A largely helical surface offers a binder few free backbone groups, and this one mixed charged side chains, which are costly to strip of water, with alanines and glycines that provide little nonpolar area to bury. It belonged to large ribosomal subunit protein uL29 from Armatimonadota, and the binder was a nanobody (VHH).

Target sequence: MADKKTRTRLNELHGMGDADLDAAAAAARKAIYQFHKDRLSKPQENVKVVKNSRKEIARVLTIRRQRQIAAQETQS

Starting nanobody: QVQLQESGGGLVQAGGSLRLSCAASERLSSGAIVGWFRQAPGREREFLAQITLKRGRAYYAESVKDRTTISRDNAKNTVYLEMNNLNADDTGIYFCAALEPPRGSDYGTWGYWGQGTQVTVSS

Computed backbone of the complex, before any changes:
């Protein structure tokens, strides 16, 4: 049975602390930058790099926001 | 030091439900997040759900959200996981964990883990 790497990745992100989440987002942003810089020479299959990297960034930001909201709740 | 203890595991028939408890040995910070994870042998630990203790905001993994409820009872320092319509893929060790904020807004990692409770789903 195949473990789907996308489901596994979301589980990994939830298990990360905030510093590791930020590193994952930075790596994804770098991948997008590199794709655009090298676009004319890339095989077509590489176009999924941007979509997958954007998903990674969005997941990190969602988890970080949920944690930030939780932290702010202690101040009421 | 906070200690977490899961309970409510055991043998469950397919199609049945589980109801797990996660008791904390002392009150967690109101900014804490408590989560439930599970792990089948030979597989990576899987996130299931989390809840904020102060306002009870729940977030669920997409794969289980249709049949899962997380709740908390702050007076008892306890968080609950209820999951319905179980199948063999739900077999594993279920862990609760707490994510406490440092001072400031950033969380570290899941710093407190229970020892786990076994759930076995039979046909």
């Amino acid at each position: 049975m195949a473990d789907k790497k996308t489901r596994t990745r979301l589980n990994e992100l939830h298990g990360m602390g905030d510093a590791d989440l930020d590193a994952a987002a930075a790596a994804a942003r770098k991948a997008i930058y590199q794709f655009h810089k090298d676009r004319l020479s890339k095989p077509q299959e590489n176009v999924k790099v941007v979509k997958n990297s954007r998903k990674e960034i969005a997941r990190v930001l969602t988890i970080r926001r949920q944690r930030q909201i939780a932290a702010q709740e202690t101040q009421s | 030091q906070v200690q977490l203890q899961e309970s409510g595991g055991g043998l469950v028939q397919a199609g049945g439900s589980l109801r797990l408890s996660c008791a904390a040995s002392e009150r967690l910070s109101s900014g804490a997040i408590v989560g439930w994870f599970r792990q089948a042998p030979g597989r990576e630990r899987e996130f299931l759900a989390q809840i904020t203790l102060k306002r009870g905001r729940a977030y669920y993994a997409e794969s289980v959200k249709d049949r899962t409820t997380i709740s908390r009872d702050n007076a008892k320092n306890t968080v609950y996981l209820e999951m319905n319509n179980l199948n063999a893929d739900d077999t594993g060790i279920y862990f609760c964990a707490a994510l406490e904020p440092p001072r400031g807004s950033d969380y570290g990692t899941w710093g407190y883990w229970g020892q786990g409770t076994q759930v076995t789903v039979s046909s």

All structures and binding outcomes were computed, and none was measured. Residues are numbered sequentially along each chain, not by an antibody scheme.

## Step 1: G104Y

G104Y placed an aromatic ring in CDR3 of the starting design, which had no reliable pose from which to read contacts. The edited binder was predicted to bind less strongly. It too lacked a defined pose, leaving the decline unexplained, and the edit was dropped.

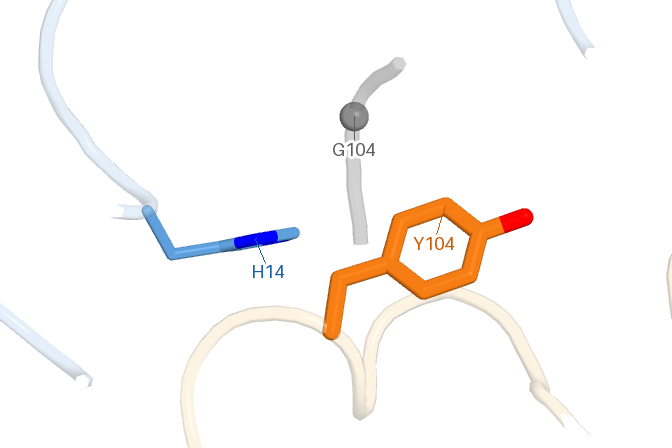
G104Y near target His14, with the old binder laid onto the new pose (old side chain gray, new orange, target residues blue). Here and below, any dashes link polar atoms that lie close in one sampled model; some don't hold up in repeat predictions, and the text doesn't count them.

## Step 2: Y107G

Y107G removed a CDR3 ring that had no assignable partner. The computed verdict was essentially no change. The pose remained uncertain, and the starting design was retained.

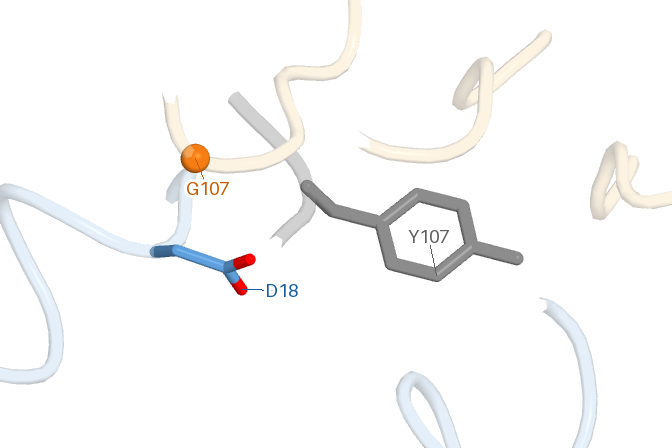
Y107G near target Asp18, with the old binder laid onto the new pose.

## Step 3: G108N

G108N gave an amide side chain to a CDR3 glycine whose contacts were likewise unknown. Binding was expected to be far stronger than that of the starting design. A defined pose emerged, in which Asn108 lay against target Asp18 and hydrogen-bonded to it through both backbone and side chain. The amide plausibly anchored the loop, perhaps helped by the loss of glycine's flexibility. This variant became the best design so far.

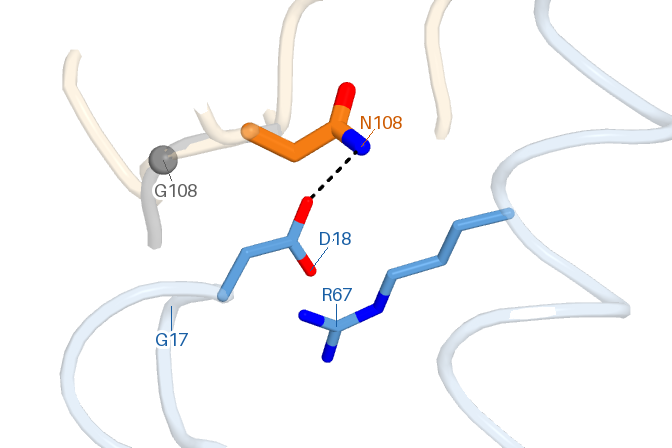
G108N with target Gly17, Asp18 and Arg67.

## Step 4: Y59F

Y59F removed the hydroxyl from a CDR2 tyrosine that rested against target His14. The variant was a far weaker predicted hit than the best design so far and was discarded. It could no longer be placed reliably, suggesting that a purely nonpolar ring suited this position poorly.

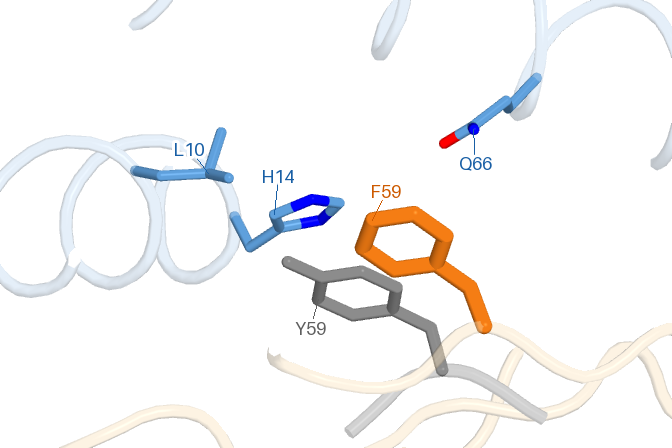
Y59F with target Leu10, His14 and Gln66.

## Step 5: G31Y, A32V and G111R

G31Y and A32V enlarged CDR1, while G111R altered CDR3. Gly31 had grazed target Ala70 and Thr74, and the other two had no persistent partner. The edited binder was predicted to bind more strongly, and all three edits were kept.

Val32 now packed against target Ala70 and Ala71, Tyr31 only brushed Thr74, and Arg111 made no lasting contact. Binder Trp110 lost a hydrogen bond to the backbone of target Met16. Covering the alanine methyl groups with valine may have helped, although no edit was tested alone.

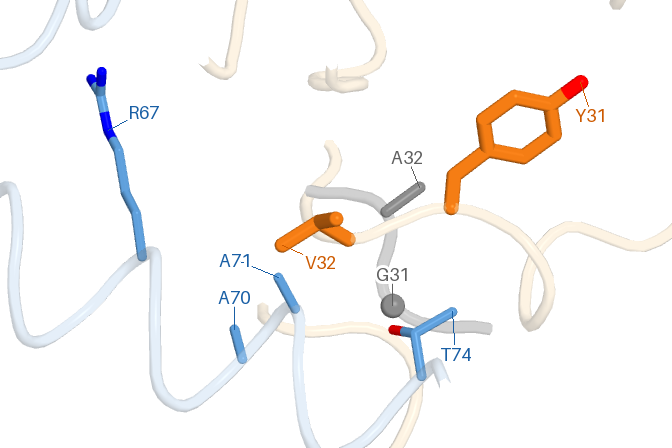
A32V and G31Y with target Arg67, Ala70, Ala71 and Thr74.

## Step 6: K54R, R55S and N108W

K54R and R55S changed CDR2 residues lying against target Glu73, with which Arg55 formed a salt bridge, and N108W replaced the amide bonded to target Asp18. The computed verdict was severe impairment, and the edits were rejected.

Arg54 bonded to the Glu73 backbone and touched target Thr74, while Ser55 hydrogen-bonded to Glu73. Trp108 kept the backbone bonds and spread over target Asp18, Arg67 and Ala71, but binder Val32 lost contact with Ala71. The added bulk apparently did not repay the loss of that packing, the salt bridge and the amide's hydrogen bond.

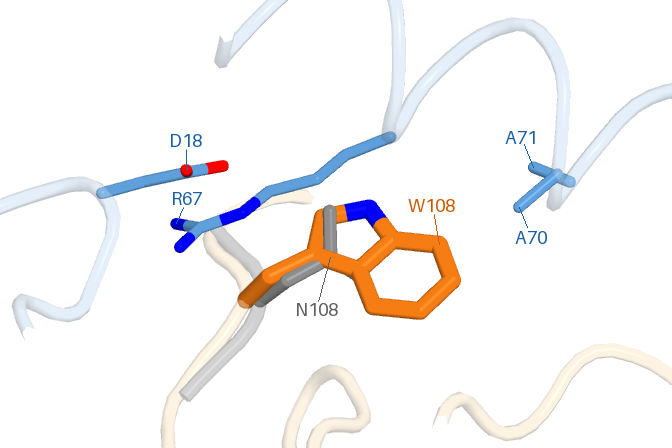
N108W with target Asp18, Arg67, Ala70 and Ala71.

## Step 7: R55N and T109V

R55N removed a charge paired with target Glu73, and T109V removed a hydroxyl from a CDR3 residue that skimmed target Gly17. Binding was expected to be far weaker than that of the best design so far. No dependable pose remained to show which edit mattered, and neither was kept.

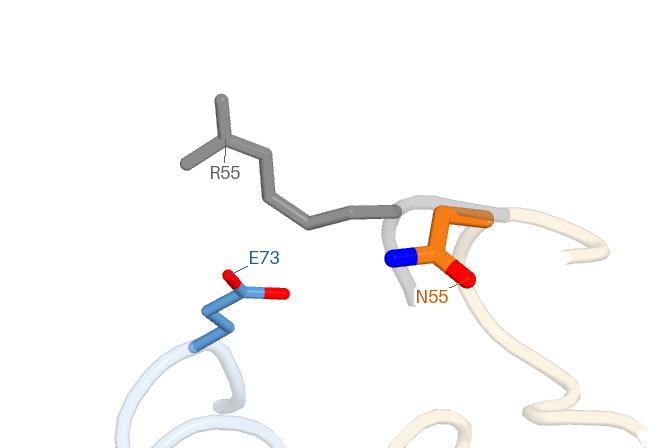
R55N with target Glu73.

## Step 8: Y59L

Y59L replaced the tyrosine that by now both packed against and hydrogen-bonded to target His14. The variant was a much weaker predicted hit and was set aside. Its pose was unresolved, but leucine, like phenylalanine, may have offered the histidine nonpolar bulk without a polar partner.

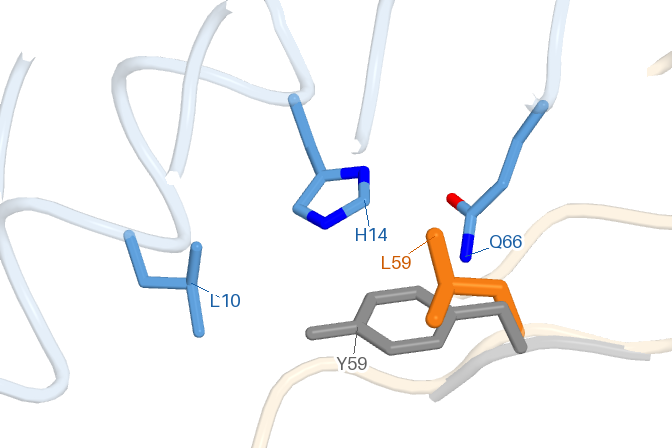
Y59L laid onto the earlier design's pose, with target Leu10, His14 and Gln66.

## Step 9: R57K, Y107N and N108D

R57K changed a CDR2 arginine salt-bridged to target Glu73, Y107N removed a ring lying on target Asp18 and Ala19, and N108D made the amide facing Asp18 an acid. The edited binder was predicted to bind far less strongly and was not retained. It had no credible pose. Repulsion between binder Asp108 and target Asp18 was one possible cause, inseparable from the other changes.

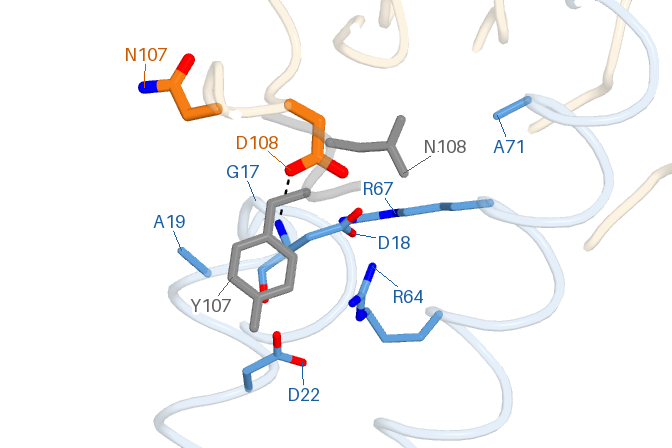
N108D and Y107N with target residues including Asp18, Ala19 and Arg67.

## Step 10: Y31S and T52L

Y31S shortened a residue in marginal contact with target Thr74, and T52L enlarged a CDR2 threonine seated against target Ala70. The computed verdict was a large impairment, so both were dropped. Leucine may have crowded the helix, but no trustworthy pose was available to support this.

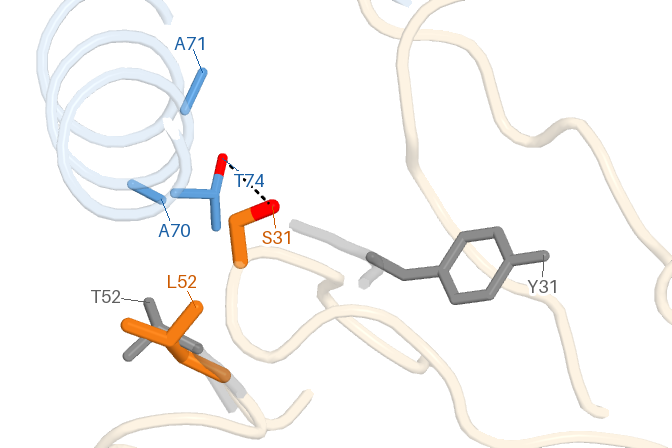
T52L and Y31S with target Ala70, Ala71 and Thr74.

## Step 11: R57N and Y59S

R57N removed an arginine paired with target Glu73, and Y59S removed the ring bonded to target His14. Binding was expected to be on par with the best design so far, which stayed in place.

Asn57 scarcely reached Glu73 and Ser59 had no stable contact, but binder framework Phe47 gained packing against target Asn11, which may have compensated. Tyrosine was thus dispensable in this combination, and a small polar replacement seemed easier to accommodate than a large nonpolar one.

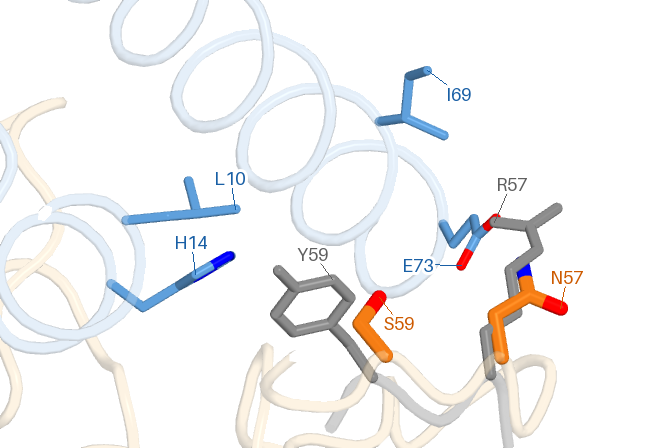
Y59S and R57N with target Leu10, His14, Ile69 and Glu73.

## Step 12: Y31F and N108H

Y31F took the hydroxyl from the ring grazing target Thr74, and N108H replaced the amide at target Asp18 with an imidazole. The variant was a far weaker predicted hit and was discarded. No clear pose survived. Histidine may have failed to match asparagine's bonding geometry, although Y31F could also have contributed.

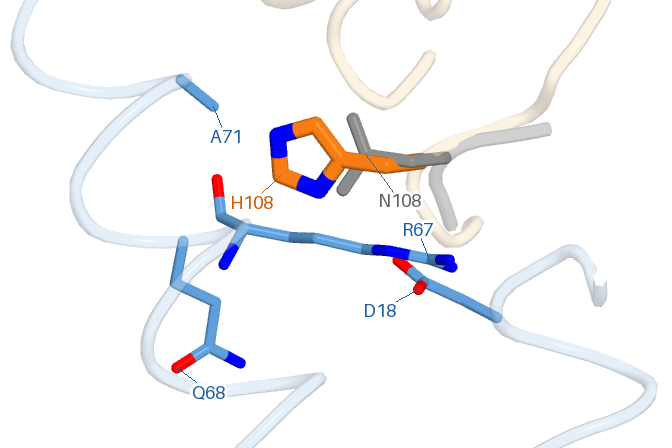
N108H laid onto the earlier design's pose, with target Asp18, Arg67, Gln68 and Ala71.

## Step 13: R55G, R57S and T109N

R55G and R57S removed the arginines paired with target Glu73, while T109N changed the residue skimming target Gly17. The edited binder was predicted to bind much less strongly and was rejected. Its placement became uncertain, possibly because less positive charge faced Glu73, though the edits were not separated.

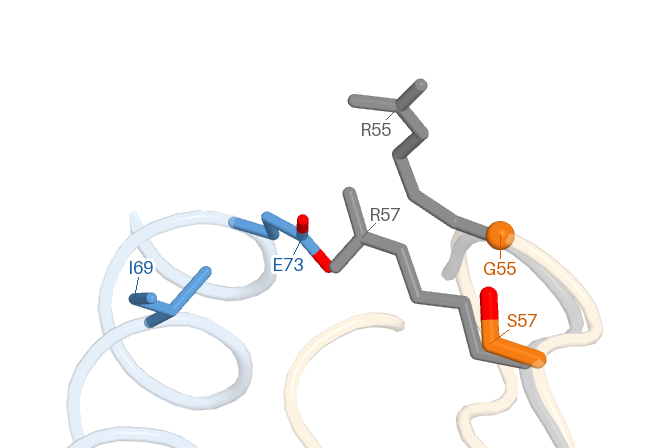
R57S and R55G laid onto the earlier design's pose, with target Ile69 and Glu73.

## Step 14: I33L and D106P

I33L reshaped a CDR1 side chain resting on target Ala70, and D106P replaced a CDR3 acid in slight contact with target Asp18 and Arg64. The computed verdict was improvement, and both edits were carried forward.

Leu33 still covered Ala70, and Pro106 only brushed Asp18. Binder Thr52 gained packing and a hydrogen bond with target Glu73, while binder Arg55 lost its salt bridge. Proline may have stiffened the loop or relieved repulsion near Asp18, and leucine may have adjusted the fit, but their shares were unknown.

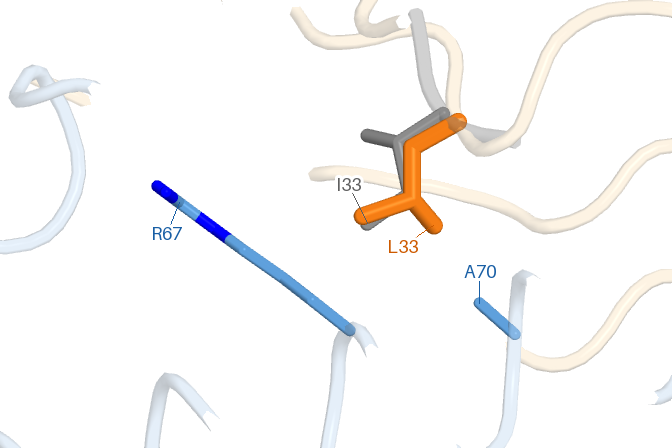
I33L with target Arg67 and Ala70.

## Step 15: T109S

T109S removed a methyl group from the threonine that lightly touched target Gly17. Binding was expected to be about equal to that of the best design so far. Serine made the same glancing contact, suggesting that the methyl contributed little, and threonine was retained.

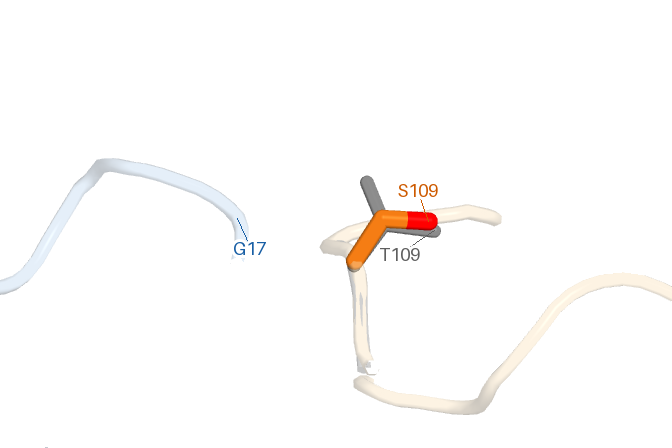
T109S with target Gly17.

## Step 16: N108S

N108S shortened the side chain that lay against and hydrogen-bonded to target Asp18. The variant was a weaker predicted hit and was not kept. Ser108 preserved the backbone bonds but lost the side-chain bond and packing, implying that asparagine's reach added to what the backbone supplied.

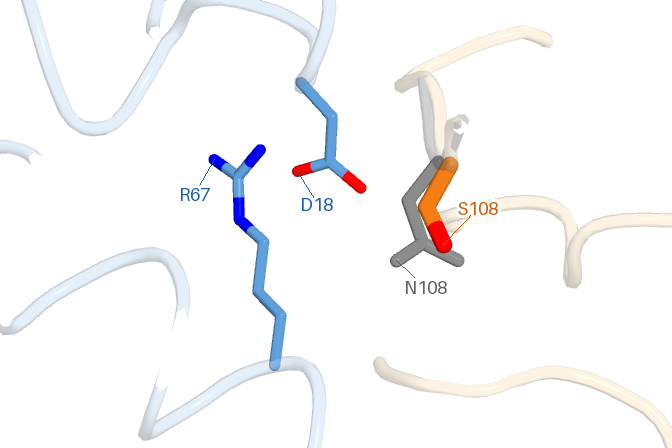
N108S with target Asp18 and Arg67.

## The resulting design

The best design overall came from step 14 and carried G31Y, A32V, I33L, D106P, G108N and G111R. It was predicted to bind far more strongly than the start, with moderate confidence in its modelled interface.

Final nanobody: QVQLQESGGGLVQAGGSLRLSCAASERLSSYVLVGWFRQAPGREREFLAQITLKRGRAYYAESVKDRTTISRDNAKNTVYLEMNNLNADDTGIYFCAALEPPRGSPYNTWRYWGQGTQVTVSS

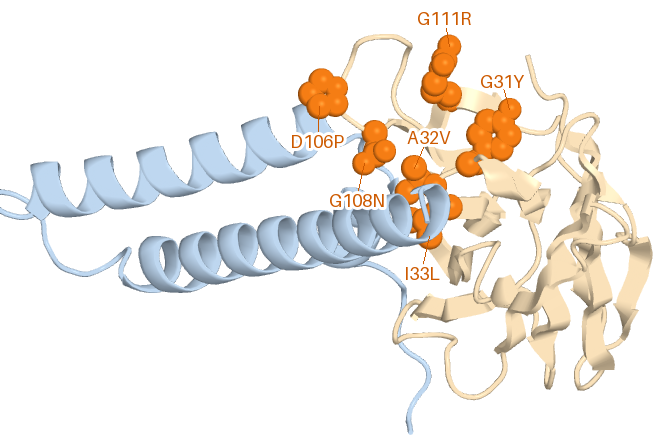
The final complex, with the target pale blue, the binder pale orange and side chains that differ from the start as orange spheres.

The predictions favored asparagine at binder position 108, engaging target Asp18 through backbone and side chain, with Tyr107 packed alongside. They also favored aliphatic residues at binder positions 32 and 33 over the target's Ala70 and Ala71 patch, although those edits arrived with others. Target Glu73 was met by a polar, basic cluster of binder Thr52, Lys54, Arg55 and Arg57. Around target Asn11, His14 and Gly15, the binder presented aromatic Phe37, Phe47, Tyr59 and Trp110.

The predictions most directly disfavored nonpolar phenylalanine or leucine at binder position 59 and glycine or serine at 108. Less conclusively, combined edits argued against a bulky or acidic residue at 108, leucine at 52 and the removal of Arg55.